# Sequence changes in a nanobody against a bacterial plasmid maintenance system killer protein

The target is a bacterial plasmid maintenance system killer protein.

Target sequence: MIRSIRHKALRAYWIEGRTRGLNAEWLTRSAVILDALDSAVSPEDMDIPGLRFHRLKREMADRFSVRLTGNWRVTFAWSEQDAIDIDIEDYH

Starting nanobody (VHH), numbered sequentially along the chain: QLQLVESGGGLVQPGGSLRLSCAASGFALIPRTVAWVRQPHGKGLEYIATIDFPEGGIWYSDSVKGRFTISRDNAKNTLYLQMNSLKPEDTAMYYCARLHLPRGERTIKYKGQGTQVTVSS

The predicted pose of the binder on its target:
């Protein structure tokens, strides 16, 4: 389940249904990712074709990533059966 | 508490119209996949309409396509089903449901208590 979302606009989208503050091209992909995170009981449940799920490295090794679009990703940590500290990050 | 409450069912003659409502509380409809499903007496559930996202996320079963319209009011957090040209075979209990789709299979996560629609002369 989802326990916390760091990204303010993503949190407003999930909790309140507000679309302002998110790139319009992210809305569909973000909803798919959030629904999958809310249904997941472990990070590996996010290993879904097309999401490019992987664990991050070095000082971020307790976090995971799935692809949002282009150079953007959704990142998150895991605690028990819950996704925590969900964020949107630029990467290269 | 998460709740889905259906209303607007009733008795109607063939060719008539009804509008069903589903009030959601405890979660926002927009980022979730929501649906209308129906169950005729003594039969299984039939998925009749789904709405996923603002754009491109509406699906209808062939049995209702062109006659039924799914919509939502984001400000009221309410899902609707406009039913036109009703037929006796549309007689069923109608449920509003939140679905899971991440594994490519539709699974009901929550549904309401339902509202009865009866189409009879």
């Amino acid at each position: 389940m989802i326990r916390s979302i760091r990204h303010k606009a993503l949190r407003a989208y999930w909790i309140e249904g507000r679309t302002r503050g998110l790139n319009a091209e992210w809305l569909t992909r973000s909803a798919v990712i959030l629904d999958a995170l809310d249904s997941a009981v472990s990070p590996e449940d996010m290993d879904i074709p097309g999401l490019r799920f992987h664990r991050l490295k070095r000082e971020m090794a307790d976090r995971f990533s799935v692809r949002l679009t282009g150079n953007w990703r959704v990142t998150f940590a895991w605690s028990e059966q819950d996704a925590i500290d969900i964020d949107i990050e630029d990467y290269h | 508490q998460l709740q889905l409450v259906e209303s607007g069912g009733g008795l109607v003659q063939p060719g008539g119209s009804l509008r069903l409502s589903c009030a959601a509380s405890g979660f926002a409809l927009i980022p979730r996949t929501v649906a209308w499903v129906r169950q005729p007496h003594g039969k299984g559930l039939e998925y009749i309409a789904t709405i996923d996202f603002p754009e491109g996320g509406i699906w209808y079963s062939d049995s209702v396509k062109g006659r039924f319209t799914i919509s939502r009011d984001n400000a009221k957090n309410t899902l609707y089903l406009q039913m036109n040209s009703l037929k006796p075979e549309d007689t069923a209990m109608y449920y509003c449901a939140r679905l899971h789709l991440p594994r490519g299979e539709r699974t009901i996560k929550y549904k309401g208590q339902g509202t009865q629609v009866t189409v009879s002369s």

All structures and effects of sequence changes here are inferred from computer predictions, not measured.

## Round 1: Arg32Ile

Introduced into the binder, Arg32Ile gives a predicted affinity that is severely compromised. In the parent sequence, Arg32 lies against target Trp14 and hydrogen-bonds to its backbone. Isoleucine is shorter and has no side-chain donor, which may be why the variant finds no reliable binding position. Arg32 stays.

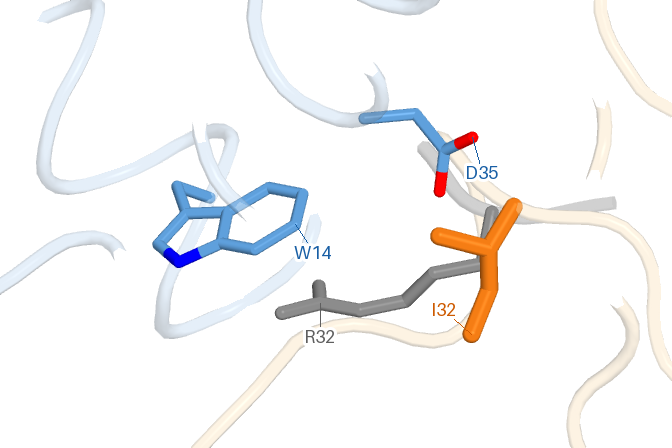
Arg32Ile, with the old side chain in gray, the new one in orange, and target Trp14 and Asp35 in blue. Here and below, any dashes link polar atoms that lie close in one sampled model; only those that persist from model to model count as bonds in the text.

## Round 2: Phe53Val

As a result of Phe53Val, predicted affinity is neither appreciably gained nor lost. Phe53 rests on target Thr28, Ala31 and Val32, all in a helix, and valine still reaches Thr28 and Ala31. A smaller hydrophobic group seems sufficient here, but the parent sequence keeps phenylalanine.

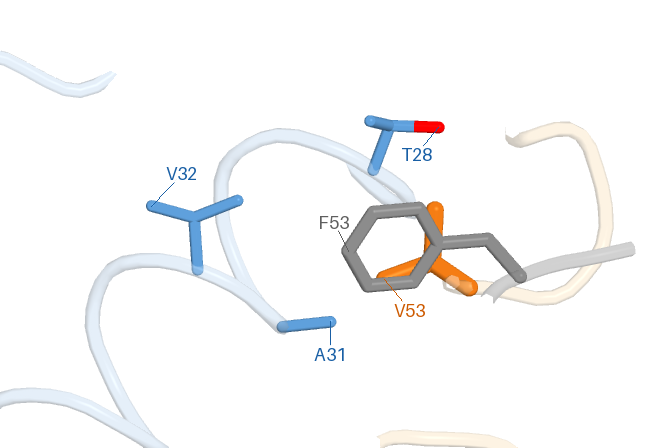
Phe53Val beside target Thr28, Ala31 and Val32.

## Round 3: Arg32Leu

The Arg32Leu variant's engagement with the target likely fades, and its placement becomes uncertain. Leucine could in principle cover the ring of target Trp14, but like isoleucine it cannot replace arginine's hydrogen bond to the backbone. Hydrophobicity alone appears inadequate, and the change is dropped.

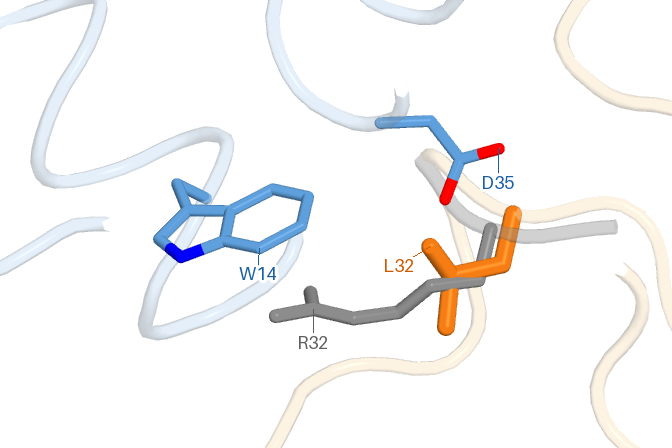
Arg32Leu with target Trp14 and Asp35.

## Round 4: Ala28Tyr

If Ala28Tyr is applied to the binder, binding is predicted to go down. The small Ala28 sits against target Glu16, whereas the tyrosine variant has no well-defined docking arrangement. There may be too little room for a ring, and alanine is retained.

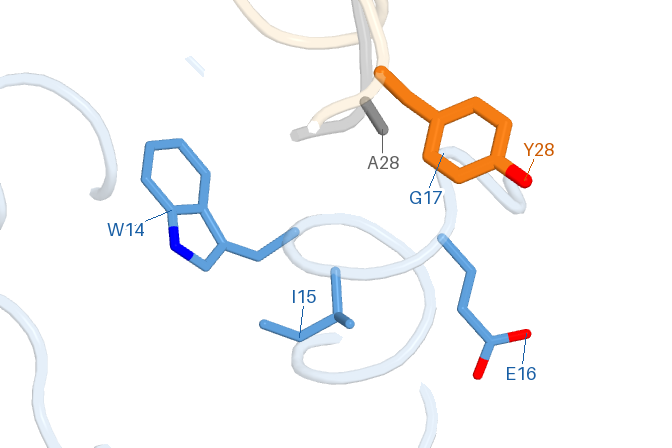
Ala28Tyr near target Trp14, Ile15, Glu16 and Gly17.

## Round 5: Phe53Glu

If Phe53Glu were made, binding would probably be compromised. The packing against target Thr28, Ala31 and Val32 gives way to a complex that cannot be modelled with confidence. Since valine is tolerated, the likely problem is a charge on a mostly nonpolar patch, more than the loss of the ring. The parent sequence is unchanged.

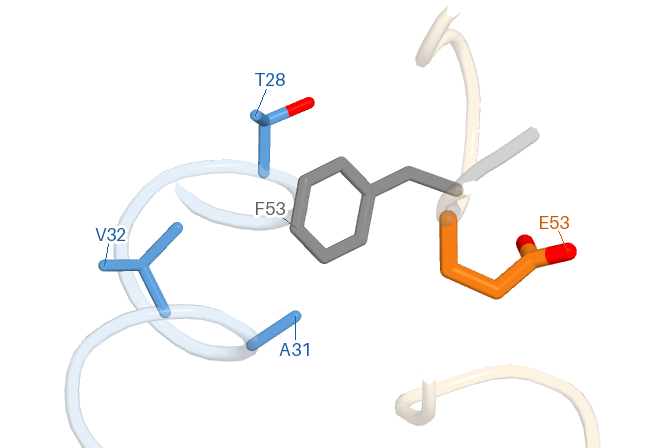
Phe53Glu next to target Thr28, Ala31 and Val32.

## Round 6: Arg98Val

Introduced into the binder, Arg98Val improves the predicted affinity. Arg98 forms salt bridges with target Asp35 and Asp38, while valine makes no lasting contact. The binder shifts, however: its Leu101 settles on target Ala31 and Asp35, and its Pro54 replaces its Phe53 on target Thr28. Binder His100 stops packing against target Ser39.

Salt bridges must repay the cost of stripping water from their charges, so the new packing may simply be a better trade. Val98 enters the parent sequence.

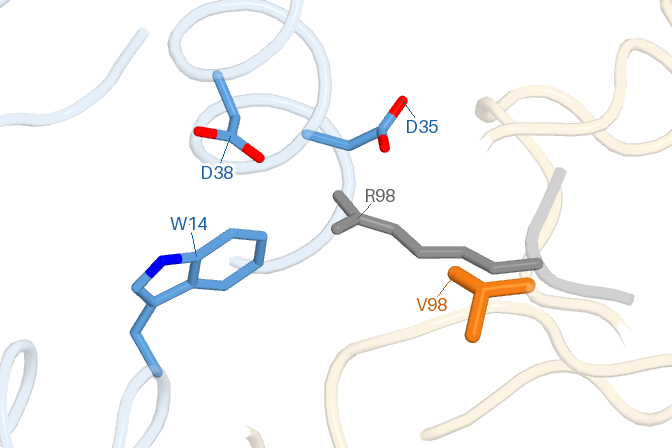
Arg98Val with target Trp14, Asp35 and Asp38.

## Round 7: Ala28Gly + Leu29Phe + Ile30Leu

As a result of Ala28Gly + Leu29Phe + Ile30Leu, predicted affinity falls. Position 28 trades packing on target Glu16 for a main-chain hydrogen bond with target Ile15. Position 29 has no steady contact before or after, and Leu30 only grazes target Gly17, where isoleucine packs. Binder Phe53 also moves from target Tyr13 to Thr28 and Ala31. No single change can be blamed, and the set is discarded.

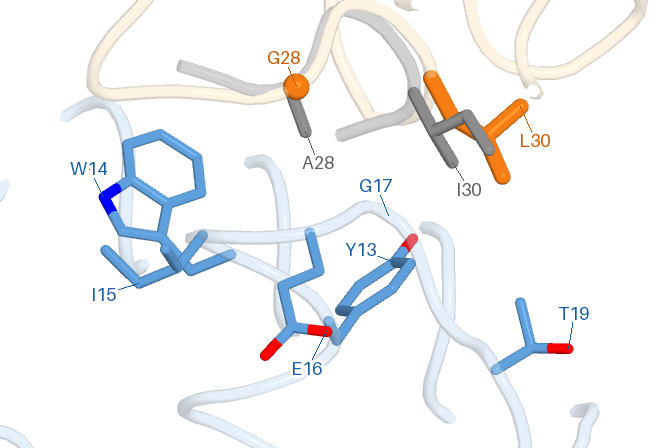
Ala28Gly and Ile30Leu beside target Tyr13 through Gly17 and Thr19.

## Round 8: Lys109Phe

The Lys109Phe variant's engagement with the target likely fades sharply. In the parent sequence, Lys109 forms salt bridges with target Asp35 and Asp38 and leans on Asp38. Phenylalanine cannot pair with these acids, and no convincing complex emerges. With binder Arg98 gone, the lysine is plausibly their main countercharge, and it stays.

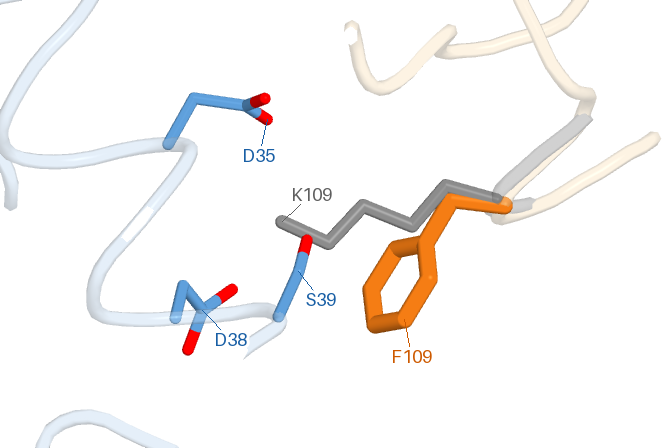
Lys109Phe laid onto the parent's pose, with target Asp35, Asp38 and Ser39.

## Round 9: Ala28Asn + Pro31Tyr + Lys109Gln

If Ala28Asn + Pro31Tyr + Lys109Gln is applied, binding is expected to go down steeply. All of these replace contact residues: Ala28 touches target Glu16, Pro31 sits on target Tyr13 and Trp14, and Lys109 pairs with the target aspartates. The variant cannot be placed reliably and is set aside. Losing the positive charge would fit round 8, though the larger side chains at 28 and 31 could also contribute.

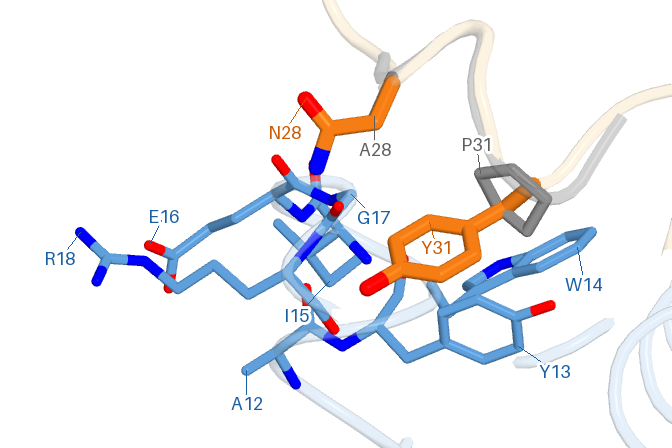
Pro31Tyr and Ala28Asn laid onto the parent's pose, along target Ala12 through Arg18.

## Round 10: Arg32Trp

If Arg32Trp were made, binding would probably be badly compromised. Arginine's packing and hydrogen bond with target Trp14 give way to an uncertain arrangement. Tryptophan has a donor, but it is fixed in a bulky ring. Together with isoleucine and leucine, this suggests that the site needs a donor on a long, flexible side chain, and perhaps the charge too. Arg32 remains.

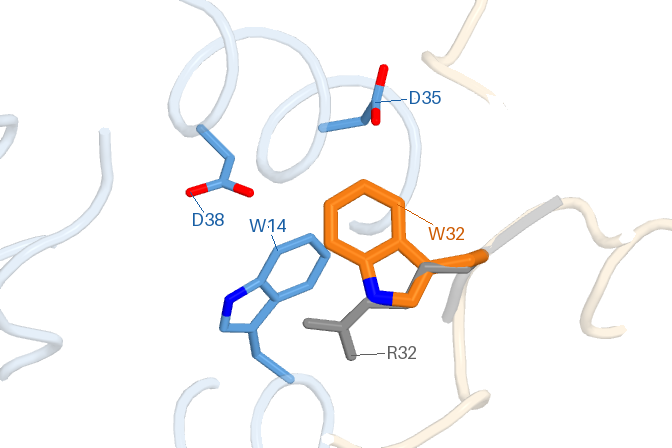
Arg32Trp superimposed on the parent's pose, with target Trp14, Asp35 and Asp38.

## Round 11: Ile30Leu + Asp52Glu + Pro54Val

Introduced together, Ile30Leu + Asp52Glu + Pro54Val give an improved predicted affinity. Leu30 preserves the packing on target Gly17, and neither acid at position 52 holds a contact. Val54 meets target Tyr13, whereas proline lies on Thr28. Binder His100 regains its packing on target Ser39, while binder Phe53 leaves target Tyr13 and binder Leu101 leaves target Ala31 and Asp35.

Removing proline may let its loop settle differently, but the individual effects are not separated. All three changes are carried forward.

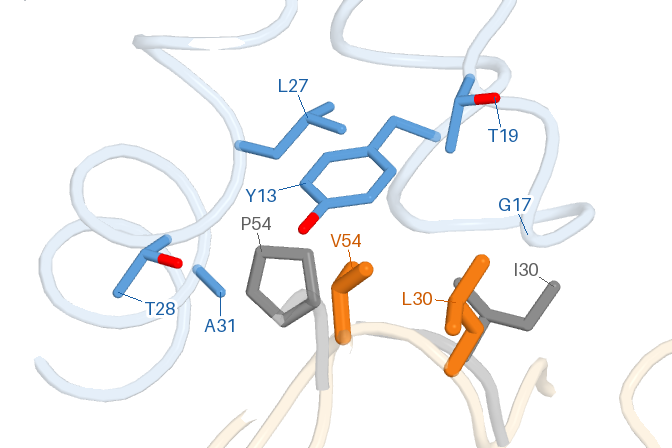
Ile30Leu and Pro54Val with target Tyr13, Gly17, Thr19, Leu27, Thr28 and Ala31.

## Round 12: Ala28Gly + Gly57Thr

As a result of Ala28Gly + Gly57Thr, the binder is predicted to gain affinity. In place of alanine's contact with target Glu16, Gly28 makes backbone-to-backbone hydrogen bonds with target Trp14 and Ile15, and binder Phe27 bonds to Ile15 in the same way. Binder Leu30 moves from target Gly17 to Tyr13, binder Pro31 reaches target Ala31, and binder His100 lets go of target Ser39. Position 57 has no stable contact in either form.

Glycine probably lets the main chains approach more closely. Still, it also appears in the unfavorable set of round 7, and Thr57 could act indirectly, so credit goes to the pair. Both join the parent sequence.

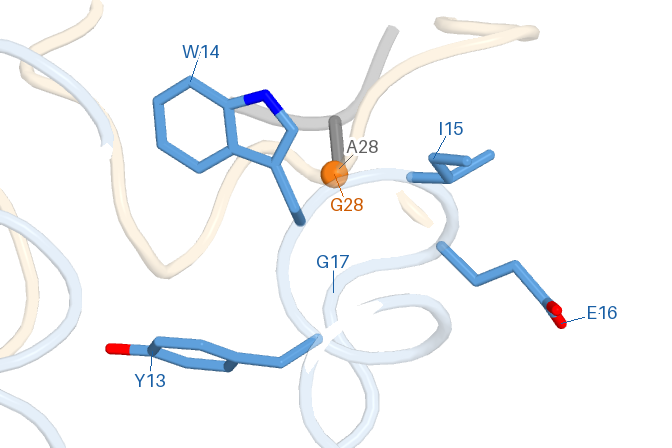
Ala28Gly alongside target Tyr13 through Gly17.

## Round 13: Leu101Asn

The Leu101Asn variant's engagement with the target likely weakens greatly. In the current parent sequence, Leu101 again lies against target Asp35, while asparagine leaves no dependable binding mode. The side chains are similar in size, so nonpolar packing on the helix seems to be what matters, even beside an acid. Leucine is kept.

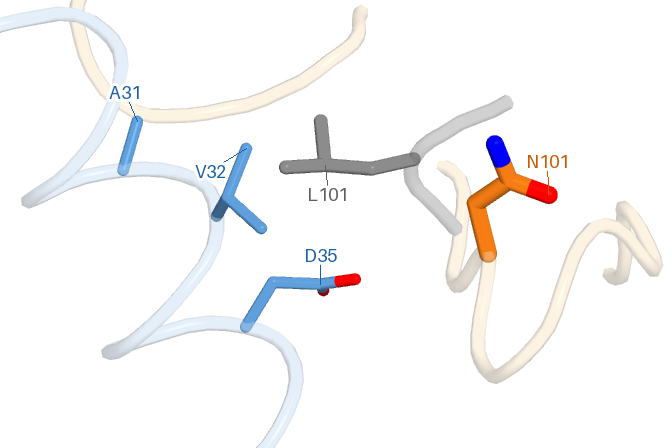
Leu101Asn near target Ala31, Val32 and Asp35.

## Round 14: Arg106Tyr

If Arg106Tyr is applied, modelled binding goes down by a large margin. Neither residue keeps a contact with the target, yet the main-chain bonds from binder Phe27 to target Ile15 and from binder Gly28 to target Trp14 disappear, as does binder Pro31's contact with target Ala31. In return, binder Leu30 touches target Gly17 and binder Leu101 gains a backbone hydrogen bond to target Asp35.

The weaker main-chain pairing may matter, but the contacts do not show how position 106 causes it. Arg106 stays.

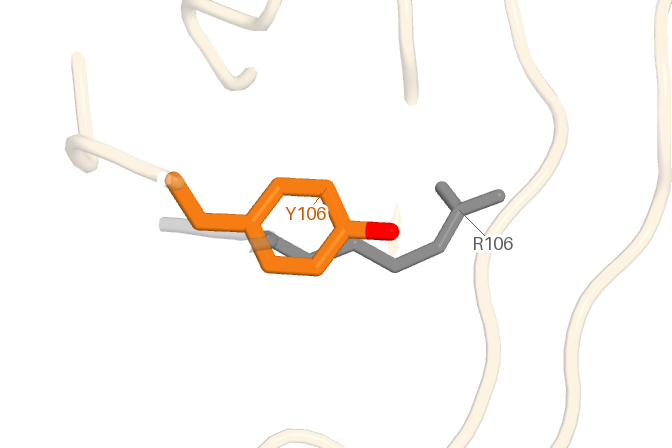
Arg106Tyr, with no target residue close enough to be drawn.

## Round 15: Val34Met

If Val34Met were made, binding would probably be improved. Neither side chain has a steady target contact. Elsewhere, binder His100 recovers its hydrogen bond to target Ser39, and binder Leu101 gains packing on target Ala31 and a backbone hydrogen bond to Asp35. Binder Pro31 loses its contact with target Ala31.

This position usually faces a nanobody's core, so methionine may adjust how the binding loops are supported. It joins the parent sequence.

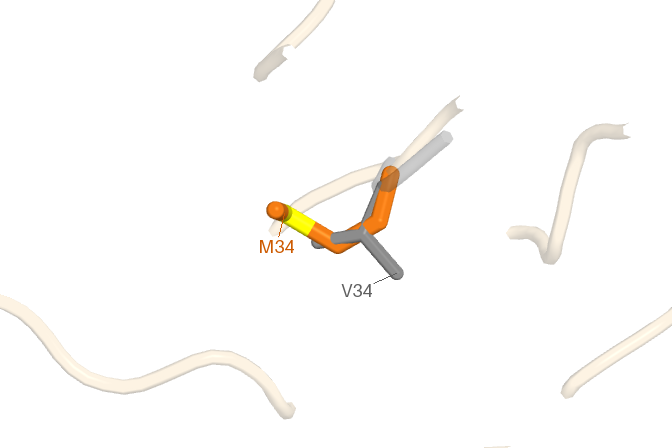
Val34Met, with no target residue near enough to appear.

## Round 16: Gly26Phe + Leu30Tyr + Val54Ile

Introduced into the binder, Gly26Phe + Leu30Tyr + Val54Ile gives a much lower predicted affinity. In the parent sequence, Gly26 just brushes target Ile15, Leu30 lies on target Tyr13 and Gly17, and Val54 now rests on target Leu27. Every change adds bulk, and the variant has no trustworthy placement. Crowding is plausible but cannot be traced to one site. The set is not kept.

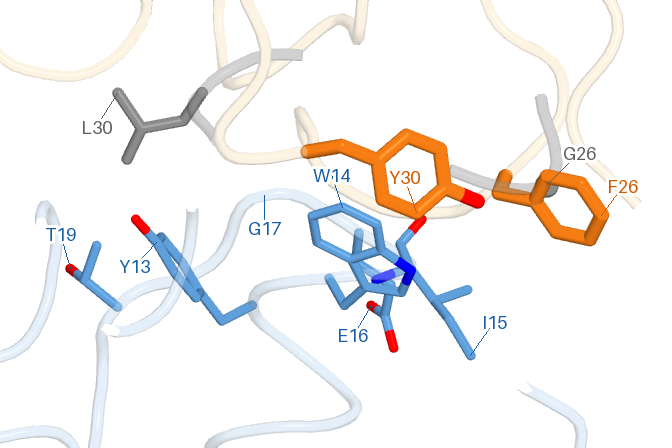
Leu30Tyr and Gly26Phe laid onto the parent's pose, with target Tyr13 through Gly17 and Thr19.

## The final design and what the target favors

The best design is the one from round 15, carrying Ala28Gly + Ile30Leu + Val34Met + Asp52Glu + Pro54Val + Gly57Thr + Arg98Val. Its predicted binding is far better than the starting nanobody's, with moderate confidence in the modelled interface.

Final sequence: QLQLVESGGGLVQPGGSLRLSCAASGFGLLPRTMAWVRQPHGKGLEYIATIEFVEGTIWYSDSVKGRFTISRDNAKNTLYLQMNSLKPEDTAMYYCAVLHLPRGERTIKYKGQGTQVTVSS

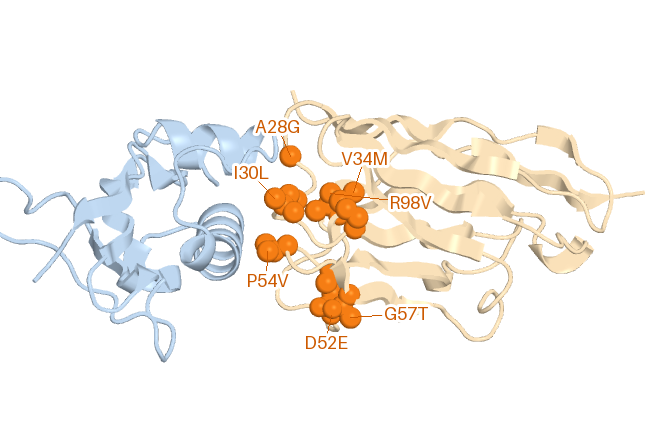
The final complex, with the target in pale blue, the binder in pale orange and the side chains that differ from the start as orange spheres.

Along target Tyr13 to Gly17, the predictions favor a close-fitting binder loop. Phe27 and a small Gly28 pair with the target backbone, Leu30 and Pro31 supply compact packing, and Arg32 both covers and hydrogen-bonds to target Trp14.

Along the helical surface from target Leu27 to Ser39, they favor nonpolar binder side chains at 53, 54 and 101, with valine about as good as phenylalanine at 53 in the starting design. Binder His100 offers a hydrogen bond to target Ser39, and binder Lys109 provides the positive charge for target Asp35 and Asp38. Among binder positions without steady final contacts, Val98, Met34 and Arg106 are preferred to the alternatives tried.

The predictions argue against hydrophobic replacements for binder Arg32, a neutral residue at 109, an acid at 53 and a polar side chain at 101. They also disfavor extra bulk at 28, and possibly at 26, 30 and 31, where it is tested only in combination.